Designing a minibinder against a Collinsella DUF4406 protein

The target is a DUF4406 domain-containing protein from Collinsella, possibly just one domain of it.

Target sequence: MNLYIIGPVTGKPGLNREAFAEARAELVAAGYNARIPHDFIPEDAAHEQAMRMSLHNMLDNADGVALLDGWIGSEGALTEYEVARACGIKMLDVRSWVEFAKAVR

Starting binder: MSDLERAVDFFQIALDELEDPDARRAFERFVAAGSGPEAQEFFRKAVDPEAGVEFLRRHFPAFTEASLERLLERARSR

Structure prediction before any mutation:
């Protein structure tokens, strides 16, 4: 099951890489495949370019979206959330994904 | 559809049926905490929509009978 992690990137120290990487590690340990925007979106991408790349990857590849802490405060993450909701893509916070995987195994 | 996918789908539909934002947040926190015996029972029950609805009726009064009926219908049609 392929998960795409969304959350605040811009305005965070190190583009929030540590928080995204930790969430990815937890989801991988739970048995998912997980991707973060930092793996394929250039750091110097314009906002609109980054959003296009993120949405394209999410729509093409994600079976579900994992919501990182603070995602509500991110304009980009809110856009991704609304698109995912409109497309019927499953969305849970990171912890809930982990707990569901543990419980149904 | 896998058991994981069924349980996640049931949870998502249940959240959609909760109109009160505080009730939705409380239900999300209950699942995210994950460690208590009630949360473990919910995860197991959520695989079967009928069992999941019975659990919610017993444990979450924020779900009205009408909301539980809509949840069950939606989860069965998946």
């Amino acid at each position: 099951m392929n998960l795409y992690i969304i959350g605040p990137v811009t305005g965070k120290p190190g583009l929030n890489r540590e928080a995204f990487a930790e969430a990815r590690a937890e989801l991988v340990a739970a048995g998912y495949n997980a991707r973060i925007p930092h793996d394929f979106i250039p750091e110097d991408a314009a906002h609109e370019q980054a959003m296009r790349m993120s949405l394209h990857n999410m729509l093409d590849n994600a079976d579900g979206v994992a919501l990182l802490d603070g995602w509500i405060g991110s304009e980009g993450a809110l856009t991704e959330y609304e698109v995912a909701r409109a497309c019927g893509i499953k969305m849970l916070d990171v912890r809930s994904w982990v707990e569901f995987a543990k419980a149904v195994r | 559809m896998s058991d994981l996918e069924r349980a996640v789908d049931f949870f998502q539909i249940a959240l959609d049926e909760l109109e009160d934002p505080d009730a939705r947040r409380a239900f999300e926190r209950f699942v995210a905490a994950g460690s208590g015996p009630e949360a473990q029972e919910f995860f197991r029950k959520a695989v079967d929509p009928e069992a999941g609805v019975e659990f919610l009726r017993r444990h979450f009064p924020a779900f009205t009978e009408a909301s539980l009926e809509r949840l069950l219908e939606r989860a069965r049609s998946r």

Every structure here, and every gain, loss or tie in binding, is a computed estimate rather than a measurement.

Trial 1. Problem: Binder Q12, in helix 1, hydrogen-bonds to the backbone of target M91. How is Q12N expected to bind relative to the reference, the best design so far? Solution: Binding is likely impaired, so the starting design remains the reference. No reliable binding arrangement emerges. Asparagine keeps the amide but is one carbon shorter, and may not reach the target strand.

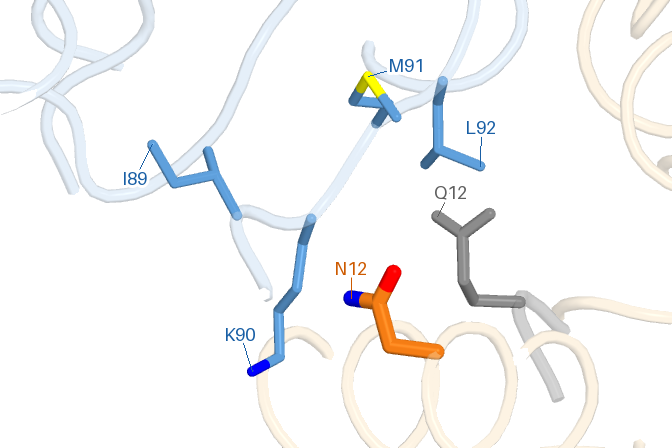
Q12N near target I89 to L92, with the old side chain gray, the new one orange and target residues blue. These views use one predicted model apiece and draw its polar contacts as dashes; the discussion ignores those that don't recur across predictions.

Trial 2. Problem: Binder A7 (helix 1) rests against target F100, and A32 (helix 2) against target R95. Does A7G/A32I improve binding? Solution: No, predicted binding declines, and the reference stands. The variant cannot be placed confidently. Glycine may weaken the helix, or isoleucine may crowd R95, but the effects cannot be separated.

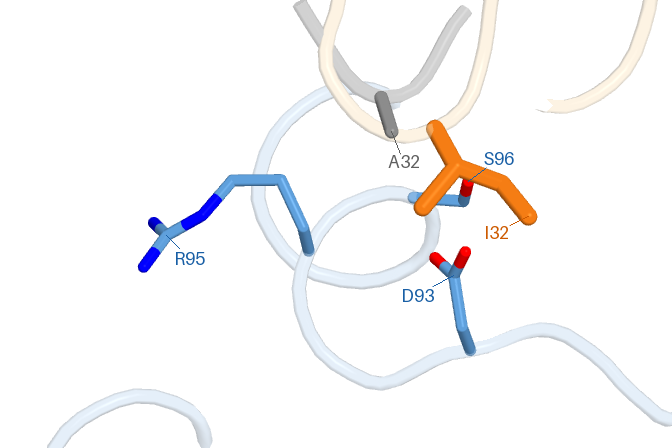
A32I, overlaid on the earlier pose, near target D93, R95 and S96.

Trial 3. Problem: Back at binder Q12, with its hydrogen bond to the target M91 backbone, what is the verdict on Q12M? Solution: Unfavorable, with weaker predicted binding, so Q12 stays. The docking is again uncertain. Methionine has the length but no amide, which together with Q12N suggests that both reach and hydrogen bonding matter.

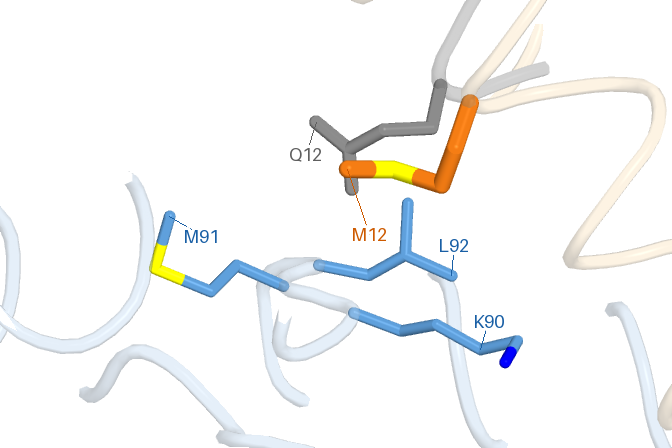
Q12M beside target K90, M91 and L92.

Trial 4. Problem: Binder F11, V31 and F43, on helices 1, 2 and 3, all touch target F100. F11 also meets target L92, V31 meets S96, and F43 meets E99 and A103. Would F11H/V31G/F43M lose grip? Solution: Yes, its modelled grip loosens, and it is dropped. No dependable pose is found. The substitutions together probably strip too much nonpolar surface from around F100.

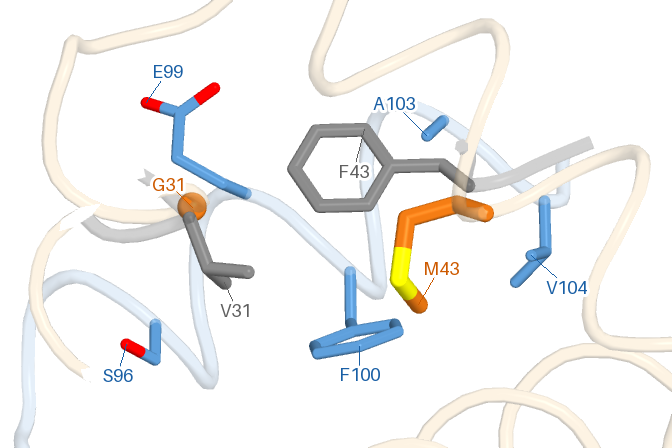
F43M and V31G, overlaid on the earlier pose, near target S96, E99, F100, A103 and V104.

Trial 5. Problem: Binder F43 lies against target E99, F100 and A103. Before F43I goes on an order sheet, does it hurt binding? Solution: No, it is predicted to help greatly, and it becomes the reference. I43 keeps the same partners, while binder Q40 gains hydrogen bonds to target E99 and to the backbone of E99 and A103. The smaller side chain probably lets helix 3 settle closer to the target helix.

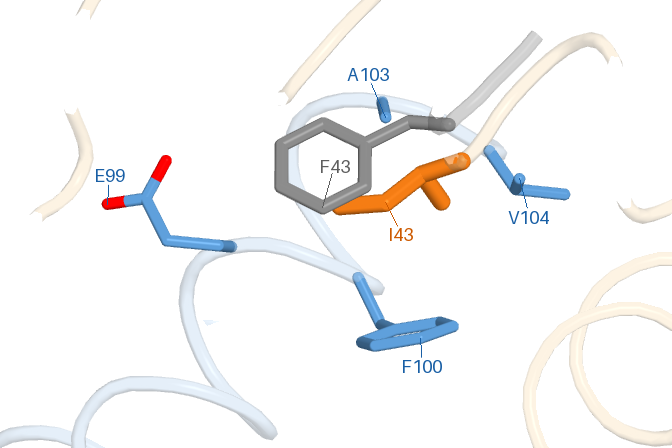
F43I against target E99, F100, A103 and V104.

Trial 6. Problem: Binder E5 touches target K90, R25 has no lasting target contact, and I43 meets target E99, F100 and A103. How should E5D/R25K/I43L compare with the reference? Solution: Binding is likely much impaired, so the reference holds. D5 only grazes target M1 and K90, and K25 stays clear. L43 keeps its partners, but Q40 loses its hydrogen bonds. Isoleucine's branching pattern may matter beyond its size, though this trial does not isolate it.

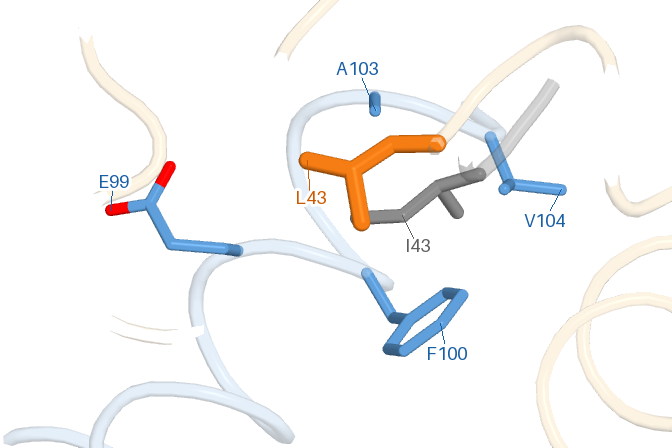
I43L against target E99, F100, A103 and V104.

Trial 7. Problem: Binder F11 sits on target L92 and F100, A32 touches target R95, and loop residue A33 has no regular partner. Does F11Y/A32S/A33G bind better? Solution: Yes, predicted binding improves, and all three substitutions enter the reference. Y11 and S32 keep the old contacts, and G33 brushes target E99. Tyrosine preserves the aromatic ring and serine stays small, but the contacts do not show which change helps.

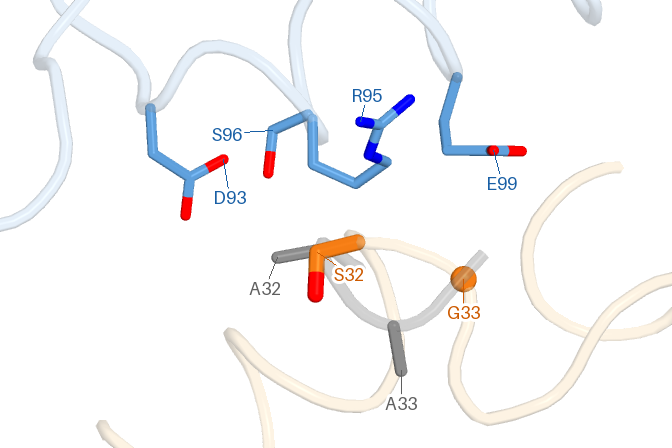
A32S and A33G near target D93, R95, S96 and E99.

Trial 8. Problem: Neither binder M1, at the chain's start, nor R58, in helix 4, touches the target consistently. What is the verdict on M1R/R58E? Solution: Favorable: computed binding improves, and both are carried forward. Neither new residue makes a stable target contact, so the interface does not explain the gain.

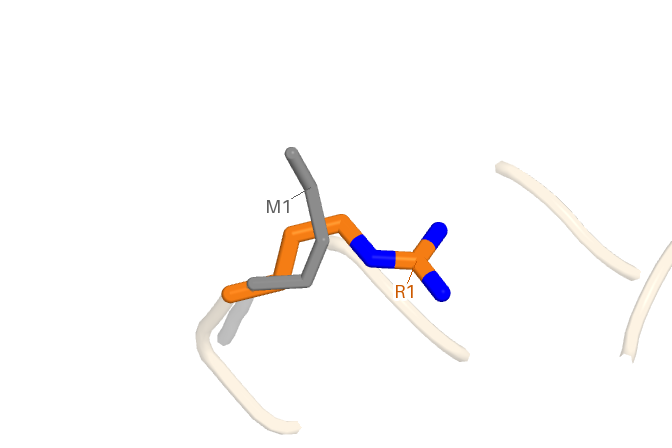
M1R, with no target residue close enough to draw.

Trial 9. Problem: Binder D3 skims target V104. Binder Q40 hydrogen-bonds to target E99 and the E99 and A103 backbone, and rests on K102 and A103. Would D3V/Q40H lose grip? Solution: No, its expected grip is about the same, and the reference is kept. V3 packs against V104, while binder V47 loses that contact. H40 keeps its packing and a hydrogen bond to E99, but not the backbone bonds. Gains and losses may cancel.

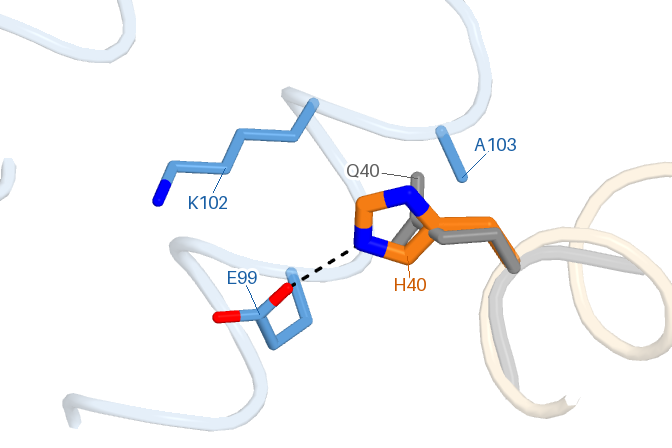
Q40H beside target E99, K102 and A103.

Trial 10. Problem: Binder V8 nestles among target K90, L92, W97 and F100, and Y11 covers L92 and F100. Does V8L/Y11M hurt binding? Solution: Yes, predicted binding suffers badly, and neither is kept. No convincing complex forms in the model. Leucine may overfill a snug hollow, or methionine may be a poor stand-in for the flat ring.

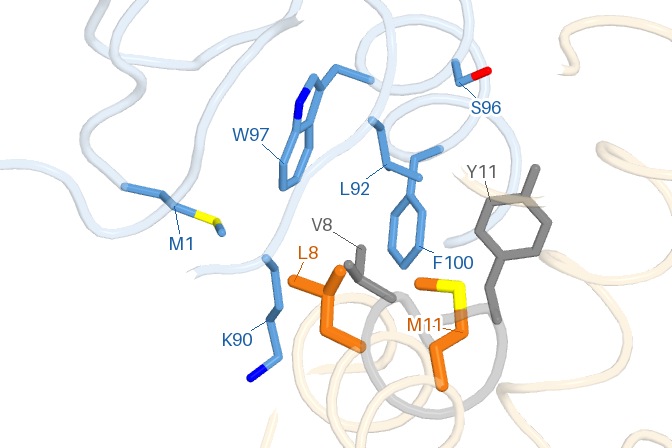
V8L and Y11M near target M1, K90, L92, S96, W97 and F100.

Trial 11. Problem: Binder V31 touches target F100, and Q40 engages target E99, K102 and A103. What is expected of V31F/Q40H? Solution: Binding is likely impaired, leaving the reference in place. F31 leaves F100 and only skims target S96, while H40 retains just an E99 hydrogen bond and A103 packing. Binder S32 loses target R95, and I43 loses E99. Since Q40H was tolerated alongside D3V, the bulky phenylalanine is the likelier cause.

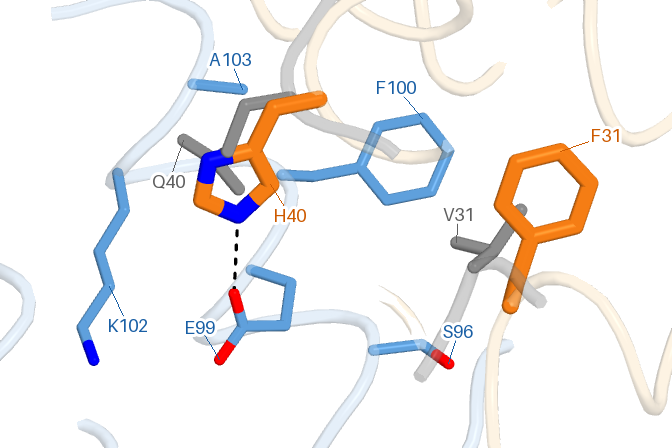
Q40H and V31F near target S96, E99, F100, K102 and A103.

Trial 12. Problem: Binder A7 presents its methyl group to target F100. Does A7L improve binding? Solution: No, modelled binding declines sharply, so A7 stays. L7 still touches F100, binder D3 gains packing with target V104, and S32 trades target R95 for a hydrogen bond to D93. Q40, however, loses its backbone bonds. The larger side chain probably wedges the binder into a poorer position.

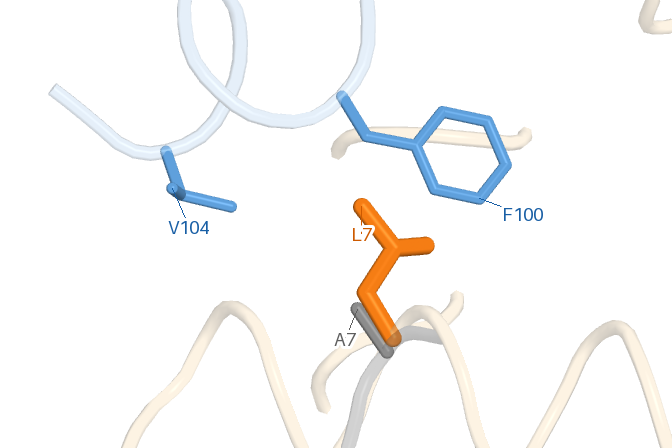
A7L beside target F100 and V104.

Trial 13. Problem: Binder E5 lies against target K90, and V47, in helix 3, against target V104. What is the verdict on E5Q/V47F? Solution: Strongly unfavorable, with much weaker predicted binding, so the reference is unchanged. Yet both keep their partners, with Q5 adding target M1 and F47 adding target A103. The contacts do not explain the drop, though losing a negative charge near K90 could contribute.

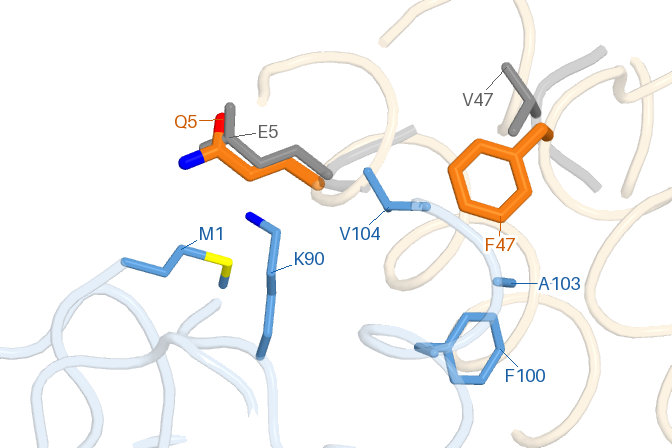
E5Q and V47F near target M1, K90, F100, A103 and V104.

Trial 14. Problem: Binder D9, in helix 1, forms a salt bridge with target K90. Would D9N lose grip? Solution: Yes, its computed grip loosens, and D9 is retained. N9 hydrogen-bonds to K90 and lies against it, while binder E5 loses touch with that lysine. Because asparagine is nearly the same shape as aspartate, the missing charge is the probable reason.

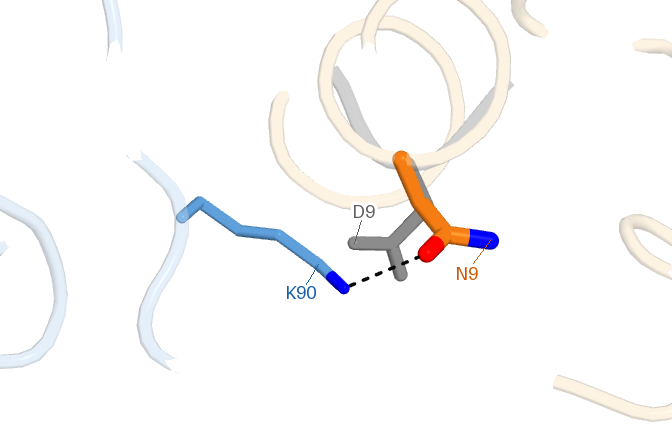
D9N beside target K90.

Trial 15. Problem: Binder A7 and V31 both contact target F100, and S32 contacts target R95. Does A7V/V31L/S32H hurt binding? Solution: Yes, predicted binding suffers greatly, and the reference remains. V7 and L31 still meet F100, while H32 hydrogen-bonds to target D93 instead of touching R95. Binder L4 loses target M1, Q12 loses K90, and Q40 loses its E99 backbone bond. Enlarging all three side chains probably disturbs a close fit.

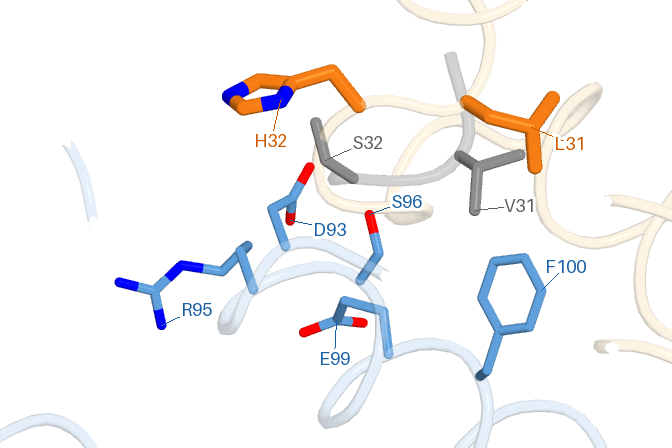
S32H and V31L near target D93, R95, S96, E99 and F100.

Trial 16. Problem: Binder S32 rests on target R95, and R44, in helix 3, on target A103. How is S32T/R44L expected to fare? Solution: Binding is likely impaired, and neither substitution is adopted. T32 shifts to target S96, hydrogen-bonding and packing there, and L44 keeps A103. Binder Q40 and I43 both lose contacts with target E99. Either substitution might tilt helix 3 away from it.

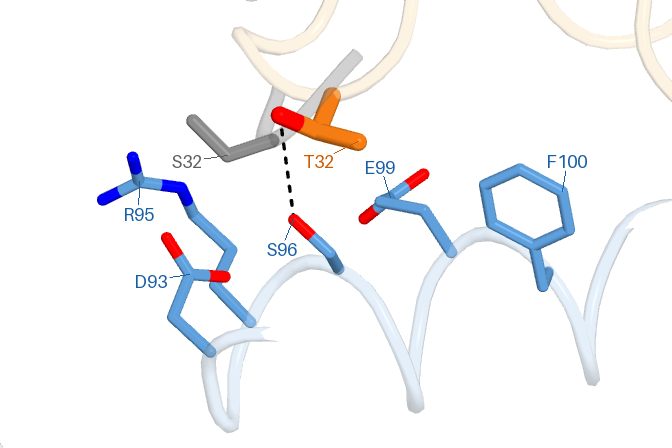
S32T near target D93, R95, S96, E99 and F100.

The best design overall is the reference from trial 8, carrying M1R/F11Y/A32S/A33G/F43I/R58E. It is predicted to bind far better than the starting design, with a confidently modelled interface.

Final binder: RSDLERAVDFYQIALDELEDPDARRAFERFVSGGSGPEAQEFIRKAVDPEAGVEFLREHFPAFTEASLERLLERARSR

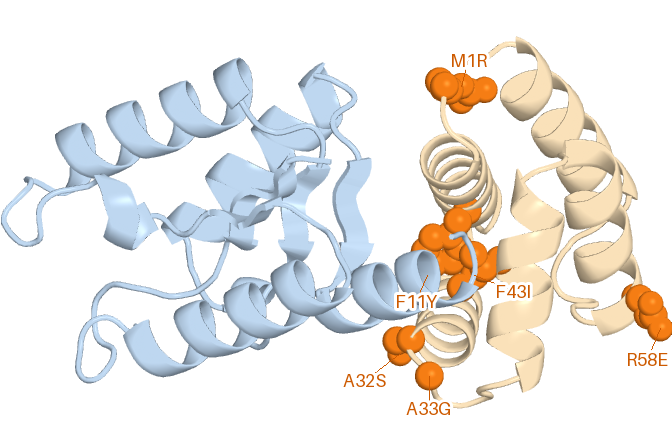
The final complex, with the target pale blue, the binder pale orange and side chains that differ from the start as orange spheres.

The predictions favor a close, largely nonpolar fit around target F100, supplied by binder L4, A7, V8, Y11, V31 and I43. They favor alanine at 7, compact branched side chains at 8 and 31, and an aromatic ring at 11, though 8, 11 and 31 were changed only in combinations. The clearest gain comes from isoleucine at 43, which appears to let binder Q40 hydrogen-bond with target E99 and A103.

Around that core, the models prefer a negative charge at binder position 9 for target K90, glutamine at 12 for the target M91 backbone, and a small residue at 32 beside target R95. They disfavor extra bulk at 7, and probably at 8, 31 and 32, as well as neutralizing D9 or shortening Q12 or removing its amide. Added contacts alone do not ensure better predicted binding, especially when existing ones are displaced.